# Antibody substitutions against a clostridial DUF2007 protein

A lone tryptophan lies near the C-terminus of the target, a DUF2007 domain-containing protein from Clostridia, next to a helical surface of mixed hydrophobic, polar and acidic residues. The binder was an antibody Fv, numbered sequentially along each chain. All structures and effects reported here were computed from a model and have not been checked by experiment.

Target sequence: MNGMALLAVVYPPEDSIIEGVLQTAGIKVLKLRESIAPVEGIAIGPLAEIKIYVPEDQLQTARDILSWAQQ

Starting design: VH: QVQLQESGPGLVKPSETLSLTCTVSGGSISSRGYLWGWIRQPPGKGLEWIGSILYSGVTNYNPSLKSRVTISVDTSKNQFSLKMNSMTAADTAVYYCARLHMFVDYGYGGRFLFYFDYWGQGTLVTVSS VL: QSALTQPPSVSGAPGQRVAISCTGSSANIGGRFGVHWYQQLPRTAPKLLIYGNNKRPSGVPDRFSGSQSGTSASLVITGLQPEDEADYFCQSFDDRRNVRVFGTGTKVTVL

Here is the predicted structure of the unmutated complex.
């Protein structure tokens, strides 16, 4: 699907916080993990980064919501 | 002080579409930190969340109602609206608009404190032929 | 209609203590989302009473208190007064179903 944009690159548990806030507002979230997916529940080497994507037309809205959540 | 006021017809025929508007005064619908929601209450029964909208137009709907609900916002009029298709007698209820305050409390390990802080007075919608 | 479970009614004499339970699951209570309480006086709109499990908004008397433990929450009214006769609803978010859920409601009767 065309129209996804990178919102943030974070580490657990920040990915879950961002997802929860955006999900509550109704914004779809896609999380992608660094090269080795934690399918087996193991993070190896440097801390696994999680890339958070949102629909491109909601990127600024998502940023606004995150600025509220960083109280 | 923020105030919310529902408006629209009190009587709807079966199979027709309900259309309600909530007018916000004493504050802006674009104010940061808030969503705008619709909740309903059948007479003598409990509360059911219908959905919410952000000033940008982003919506979130109760999955049980999603197929027949549309919520919209008009920031220039400081209003948001509800349309619900295919009304039946089971949809007879008092309909409320309300403001949802979004807050993350890091003292709770990042807990989400999303609550309805102001409510309209409600409007009774009866579905009757 | 998903709902959090509350007793249908509780009662007490003026000055007494009553407690209202709100029972859910780890998807909606005991997770990342706080529990909120609303008071609904007869023929009026709900009004926020407690938010974030135990926080009182300005203007709510300190005889109202809230708590949460495990997958349950509780609203306590001490020094019960006749004007406390109302319906009380808890509310949280169910992150498994992505839905805001209210409790079934509790009618408080002052004897």
């Amino acid at each position: 699907m065309n129209g996804m944009a990178l919102l943030a690159v974070v580490y657990p548990p920040e990915d879950s916080i961002i997802e929860g806030v955006l999900q509550t507002a109704g914004i779809k979230v896609l999380k992608l993990r660094e090269s080795i997916a934690p399918v087996e529940g193991i993070a190896i080497g440097p801390l696994a980064e999680i890339k958070i994507y949102v629909p491109e037309d909601q990127l600024q809205t998502a940023r606004d919501i995150l600025s509220w959540a960083q109280q | 002080q923020v105030q919310l006021q529902e408006s629209g017809p009190g009587l709807v025929k079966p199979s027709e579409t309900l259309s309600l508007t909530c007018t916000v005064s004493g504050g802006s619908i674009s104010s940061r930190g808030y969503l705008w929601g619709w909740i309903r209450q059948p007479p003598g029964k409990g509360l059911e969340w219908i959905g919410s909208i952000l000033y940008s137009g982003v919506t979130n709907y109760n999955p049980s109602l999603k197929s027949r609900v549309t919520i919209s916002v008009d920031t220039s009029k400081n209003q948001f609206s509800l349309k619900m298709n295919s009304m039946t007698a089971a949809d007879t209820a008092v309909y409320y608009c309300a403001r949802l305050h979004m807050f993350v409390d890091y003292g709770y390990g990042g807990r989400f404190l999303f609550y309805f802080d102001y409510w309209g007075q409600g409007t009774l919608v009866t579905v009757s032929s | 209609q998903s709902a959090l479970t509350q007793p249908p009614s509780v009662s007490g004499a003026p000055g007494q203590r009553v407690a209202i339970s709100c029972t859910g699951s780890s998807a909606n209570i005991g997770g990342r989302f706080g529990v909120h309480w609303y008071q609904q006086l007869p023929r009026t709109a709900p009004k926020l009473l407690i938010y974030g499990n135990n926080k009182r908004p300005s203007g709510v008397p300190d005889r109202f208190s809230g708590s949460q433990s495990g997958t349950s929450a509780s609203l306590v009214i001490t020094g019960l007064q006749p004007e406390d006769e109302a319906d009380y609803f808890c509310q949280s978010f169910d992150d498994r179903r992505n839905v805001r859920v209210f409790g079934t409601g509790t009618k408080v009767t002052v004897l």

Each mutant was built on and compared with the current lead. The first lead was the starting design, which the model could not place reliably on the target.

## 1. Heavy chain, G to H at position 33

G to H at position 33, in CDR-H1, was predicted to weaken binding. Neither version had a dependable orientation, so no contact could account for the effect of adding an imidazole ring.

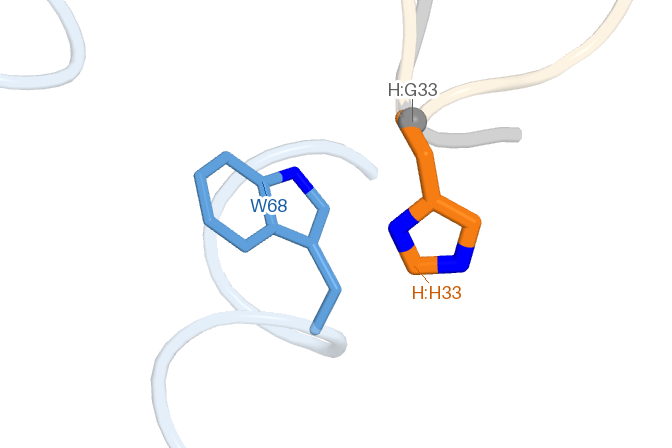
Heavy G to H at position 33 near target W68, with the old side chain in gray, the new one in orange and target residues in blue. Throughout, dashed lines are the polar contacts of just the one model drawn; the text goes by what most predictions agree on, which may be fewer bonds.

## 2. Heavy chain, G to Y at position 33

With G to Y at the same position, predicted affinity fell. Tyrosine offered a larger aromatic surface, but the placement of the antibody remained uncertain.

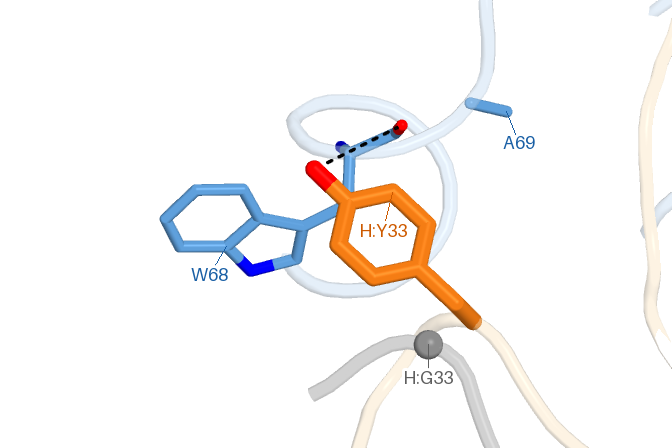
Heavy G to Y at position 33, with target W68 and A69.

## 3. Heavy chain, G to L at position 33

G to L at position 33 was predicted to be harmful, and docking was again unresolved. Since polar, aromatic and aliphatic replacements all fared worse, the loop may have needed glycine's small size or backbone freedom. Heavy G33 was retained.

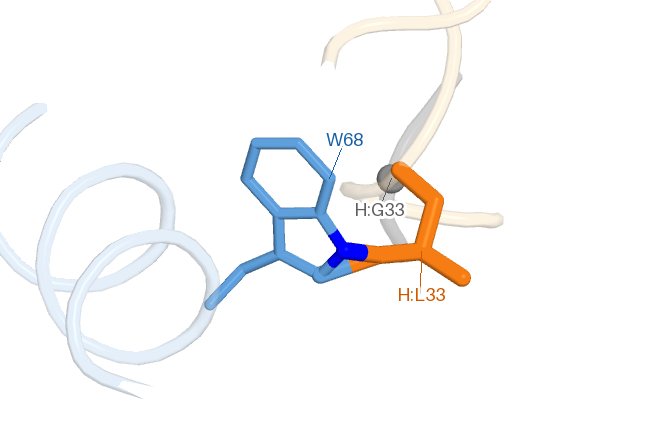
Heavy G to L at position 33, with target W68.

## 4. Heavy chain, Y to S at position 55

Y to S at position 55, in CDR-H2, left predicted affinity essentially unchanged. With neither version reliably docked, the mutant said little about the ring's value in a settled interface. The current lead kept its tyrosine.

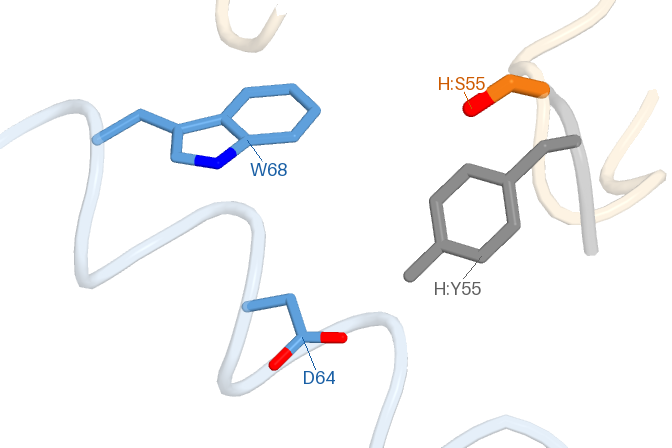
Heavy Y to S at position 55, with target D64 and W68.

## 5. Heavy chain, V to E at position 104

V to E at position 104, in CDR-H3, was predicted to strengthen binding, and the mutant became the current lead. The antibody could now be placed on the target, although the glutamate itself made no consistent contact. Replacing a hydrophobic side chain with one that favors solvent may have influenced the loop's shape, but the contacts did not explain the gain.

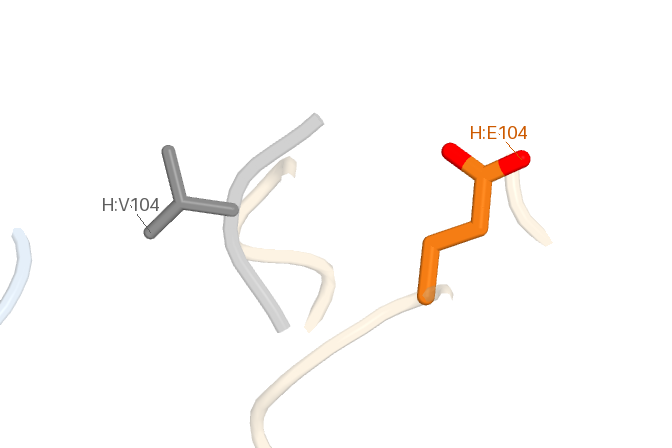
Heavy V to E at position 104, with the earlier binder overlaid on the new pose and no target residue near enough to draw.

## 6. Heavy chain, L to T at position 54

Predicted affinity rose with L to T at position 54, in CDR-H2, and the substitution was carried forward. Leucine had rested against target W68, whereas threonine lay against target T61. Heavy S56 lost its packing with T61, and heavy Y106 its contact with target Q71. The shorter, β-branched side chain may have fitted better beside this partly polar helix face.

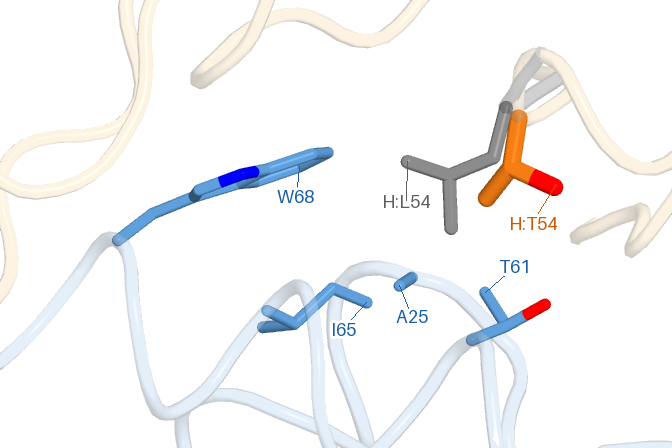
Heavy L to T at position 54, with target A25, T61, I65 and W68.

## 7. Heavy chain, M to P at position 102

The mutant with M to P at position 102, in CDR-H3, was expected to be a stronger binder and took over as the current lead. Methionine had touched target I65, while proline sat against target W68 in a shifted pose. Heavy R32 left W68 to form a salt bridge with target D64, and heavy Y34 met the tryptophan. Heavy Y55 lost contact with W68, and heavy V58 with target T61.

Proline rings stack well on aromatic faces, so the gain plausibly reflected a compact partner for W68 together with the new charge pairing.

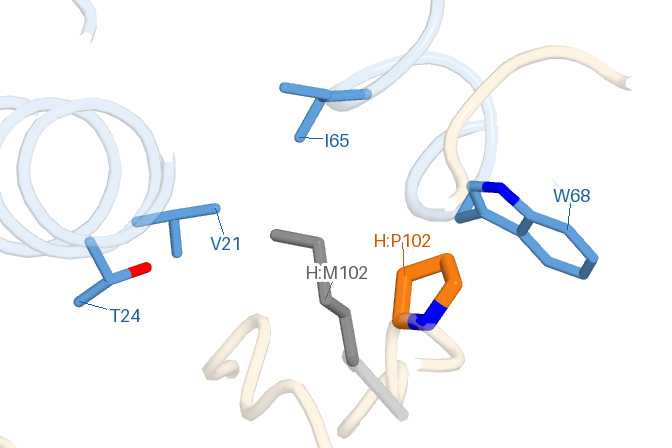
Heavy M to P at position 102, with target V21, T24, I65 and W68.

## 8. Heavy chain, L to Y at position 113

L to Y at position 113, in CDR-H3, was predicted to be helpful and was adopted into the current lead. Leucine had made no persistent contact, and tyrosine only grazed target V21. However, neighboring heavy F112 gained packing against target I17, and light D95 formed a hydrogen bond to target Q23. The benefit was therefore probably indirect, perhaps through better positioning of the loops along that helix.

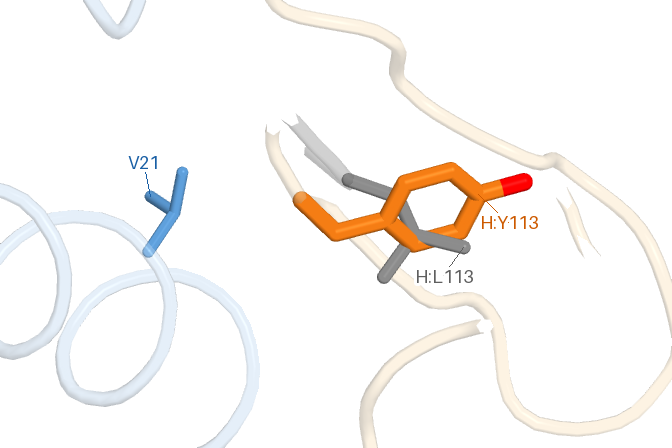
Heavy L to Y at position 113, with target V21.

## 9. Heavy chain, V to L at position 58

Predicted affinity decreased sharply with V to L at position 58, in CDR-H2. In the current lead, valine lay against target Q58 and had regained contact with target T61. Leucine kept Q58 but exchanged T61 for target I27, while heavy Y106 touched target Q71 again. The longer side chain may have been unable to nestle beside T61, despite its similar chemistry. Valine was kept.

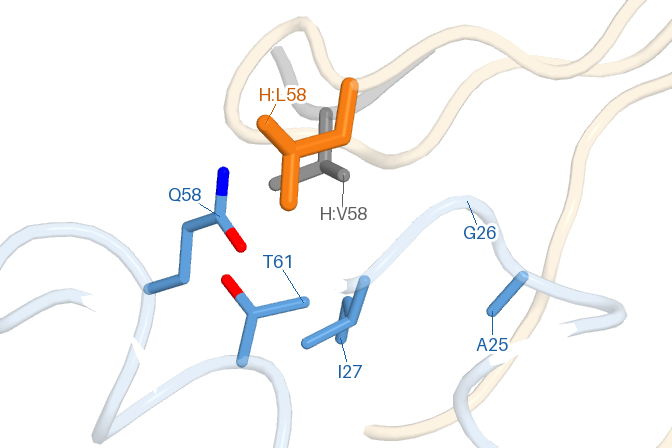
Heavy V to L at position 58, with target A25, G26, I27, Q58 and T61.

## 10. Heavy chain, R to G at position 32

R to G at position 32, in CDR-H1, was predicted to weaken binding greatly and was discarded. Arginine had both leaned on target D64 and formed a salt bridge with it. Glycine could do neither, and the mutant had no reliable placement, suggesting that this charge pair helped anchor the antibody.

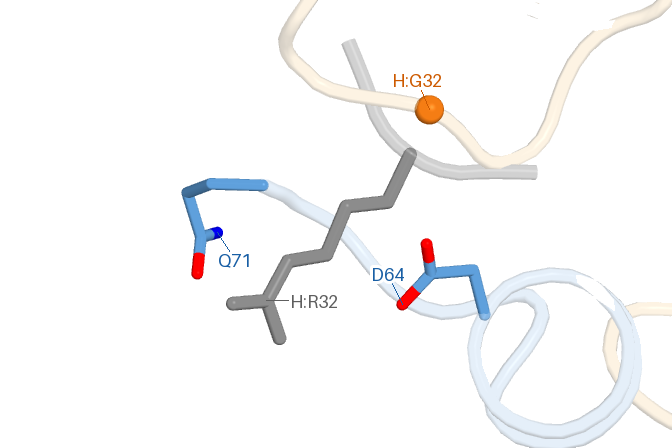
Heavy R to G at position 32, overlaid on the earlier design's pose, with target D64 and Q71.

## 11. Heavy chain, L to R at position 35

The mutant carrying L to R at position 35, in CDR-H1, was expected to be a much weaker binder and was set aside. Leucine had covered target A25, but with arginine the docking became uncertain. A long, charged side chain was probably difficult to bury against this small nonpolar patch.

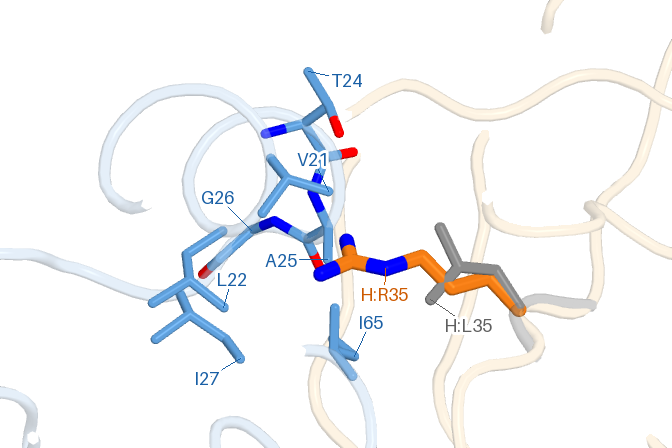
Heavy L to R at position 35, overlaid on the earlier design's pose, with target V21, T24, A25, I27 and I65 among the residues drawn.

## 12. Heavy chain, T to N at position 54

After T to N at position 54, predicted affinity fell steeply. Threonine had contacted target T61. Asparagine instead lay against target G41 and hydrogen-bonded to its backbone, in a different pose that took it away from the original site. Both asparagine and leucine extend further than threonine and lack its β-branch, so shape may have mattered more here than polarity. Threonine stayed.

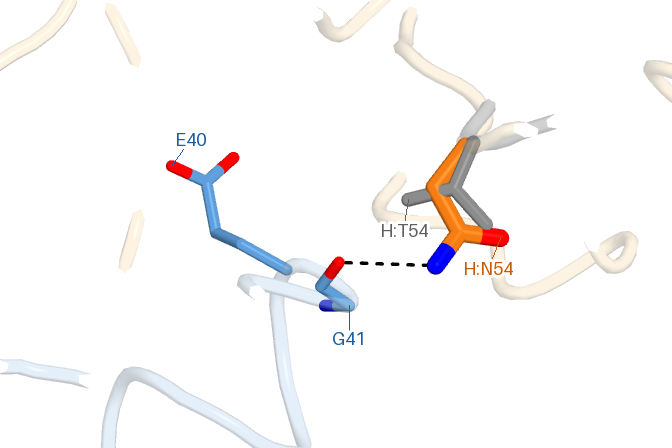
Heavy T to N at position 54, with the earlier binder overlaid on the new pose and target E40 and G41 drawn.

## 13. Heavy chain, P to L at position 102

P to L at position 102 was predicted to be harmless, though it brought no clear gain. Leucine preserved proline's contact with target W68 and also reached target A69. Heavy R32 gained a hydrogen bond to the backbone of target S67, heavy Y55 met W68, and light F93 met target Q23. Meanwhile, heavy F112 lost target L66 and heavy F114 lost target I65. These changes may have roughly canceled, and the current lead kept proline.

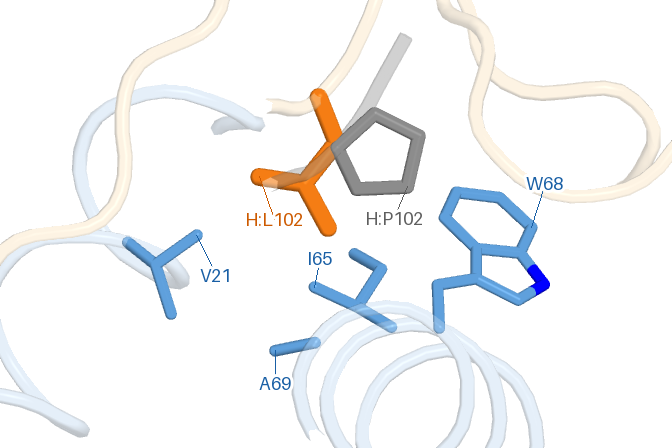
Heavy P to L at position 102, with target V21, I65, W68 and A69.

## 14. Light chain, R to T at position 100

R to T at position 100, in CDR-L3, was predicted to be very harmful and was not kept. Arginine had lain along target T24 and hydrogen-bonded to its backbone near the end of a helix, where exposed carbonyls suit a positive donor. Threonine was probably too short to do the same, and the model could no longer settle on an orientation.

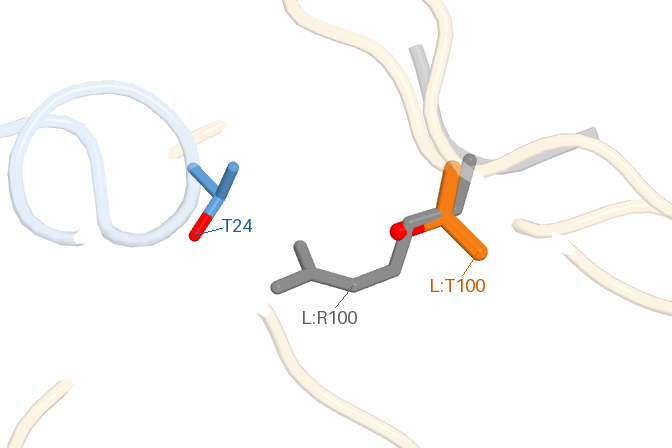
Light R to T at position 100, overlaid on the earlier design's pose, with target T24.

## 15. Heavy chain, P to Y at position 102

P to Y at position 102 lowered predicted affinity, so proline remained. Tyrosine touched target V21 and A69 as well as W68. As with leucine, heavy R32 bonded to the target S67 backbone and light F93 met target Q23, while heavy F112 and F114 lost target L66 and I65, respectively. Heavy F114 now contacted W68.

Because leucine incurred the same losses without a predicted penalty, they could not fully explain the result. The bulkier ring may have crowded the space beside W68.

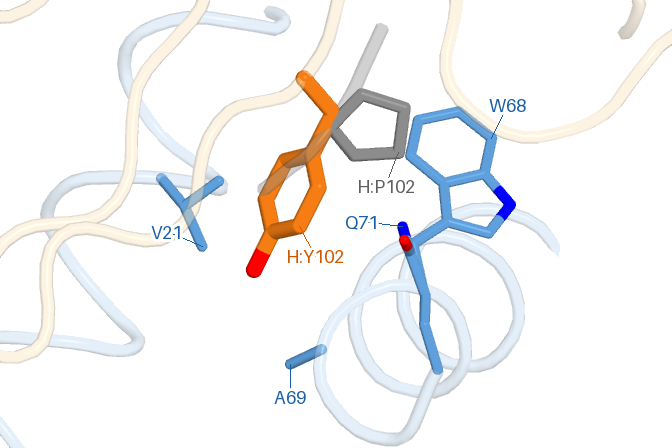
Heavy P to Y at position 102, with target V21, W68, A69 and Q71.

## The resulting design and the target's preferences

Mutant 8 was the best design overall. It carried four heavy-chain substitutions: L to T at position 54, M to P at position 102, V to E at position 104 and L to Y at position 113. Its interface was modelled with confidence, and it was expected to be a far stronger binder than the starting design.

Final design: VH: QVQLQESGPGLVKPSETLSLTCTVSGGSISSRGYLWGWIRQPPGKGLEWIGSITYSGVTNYNPSLKSRVTISVDTSKNQFSLKMNSMTAADTAVYYCARLHPFEDYGYGGRFYFYFDYWGQGTLVTVSS VL: QSALTQPPSVSGAPGQRVAISCTGSSANIGGRFGVHWYQQLPRTAPKLLIYGNNKRPSGVPDRFSGSQSGTSASLVITGLQPEDEADYFCQSFDDRRNVRVFGTGTKVTVL

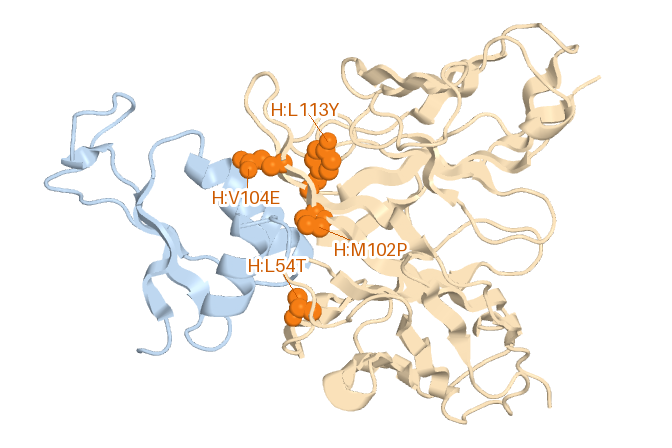
The whole final complex, with the target in pale blue, the binder in pale orange and side chains that differ from the start as orange spheres.

The predictions favored nonpolar cover for the target's hydrophobic center. Heavy H101, P102 and F103 gathered around target W68, with proline or leucine preferred at position 102. Heavy F112 spanned target I17, V21, I65, L66 and W68, supported by heavy F114 on V21 and I65, while light F33 and F93 lay against target T24. The phenylalanines were never substituted, so their importance was inferred from contacts alone.

Around this center, the model favored arginines at heavy 32 for target D64 and at light 100 for the target T24 backbone. It also preferred leucine at heavy 35 against target A25, and small β-branched residues at heavy 54 and 58 beside target T61. Further polar contacts joined heavy Y55 to target D64, light R32 to target S16 and E19, and light D95 to target Q23. Heavy E104 and Y113 seemed to help indirectly, although E104 ended close to the like charge of target E14.

The predictions argued against shortening the arginines at heavy 32 and light 100, placing a charge against target A25, lengthening the side chains beside target T61, or putting tyrosine at heavy 102. Replacing heavy G33 was also disfavored, though it was tested only before the antibody had a dependable pose.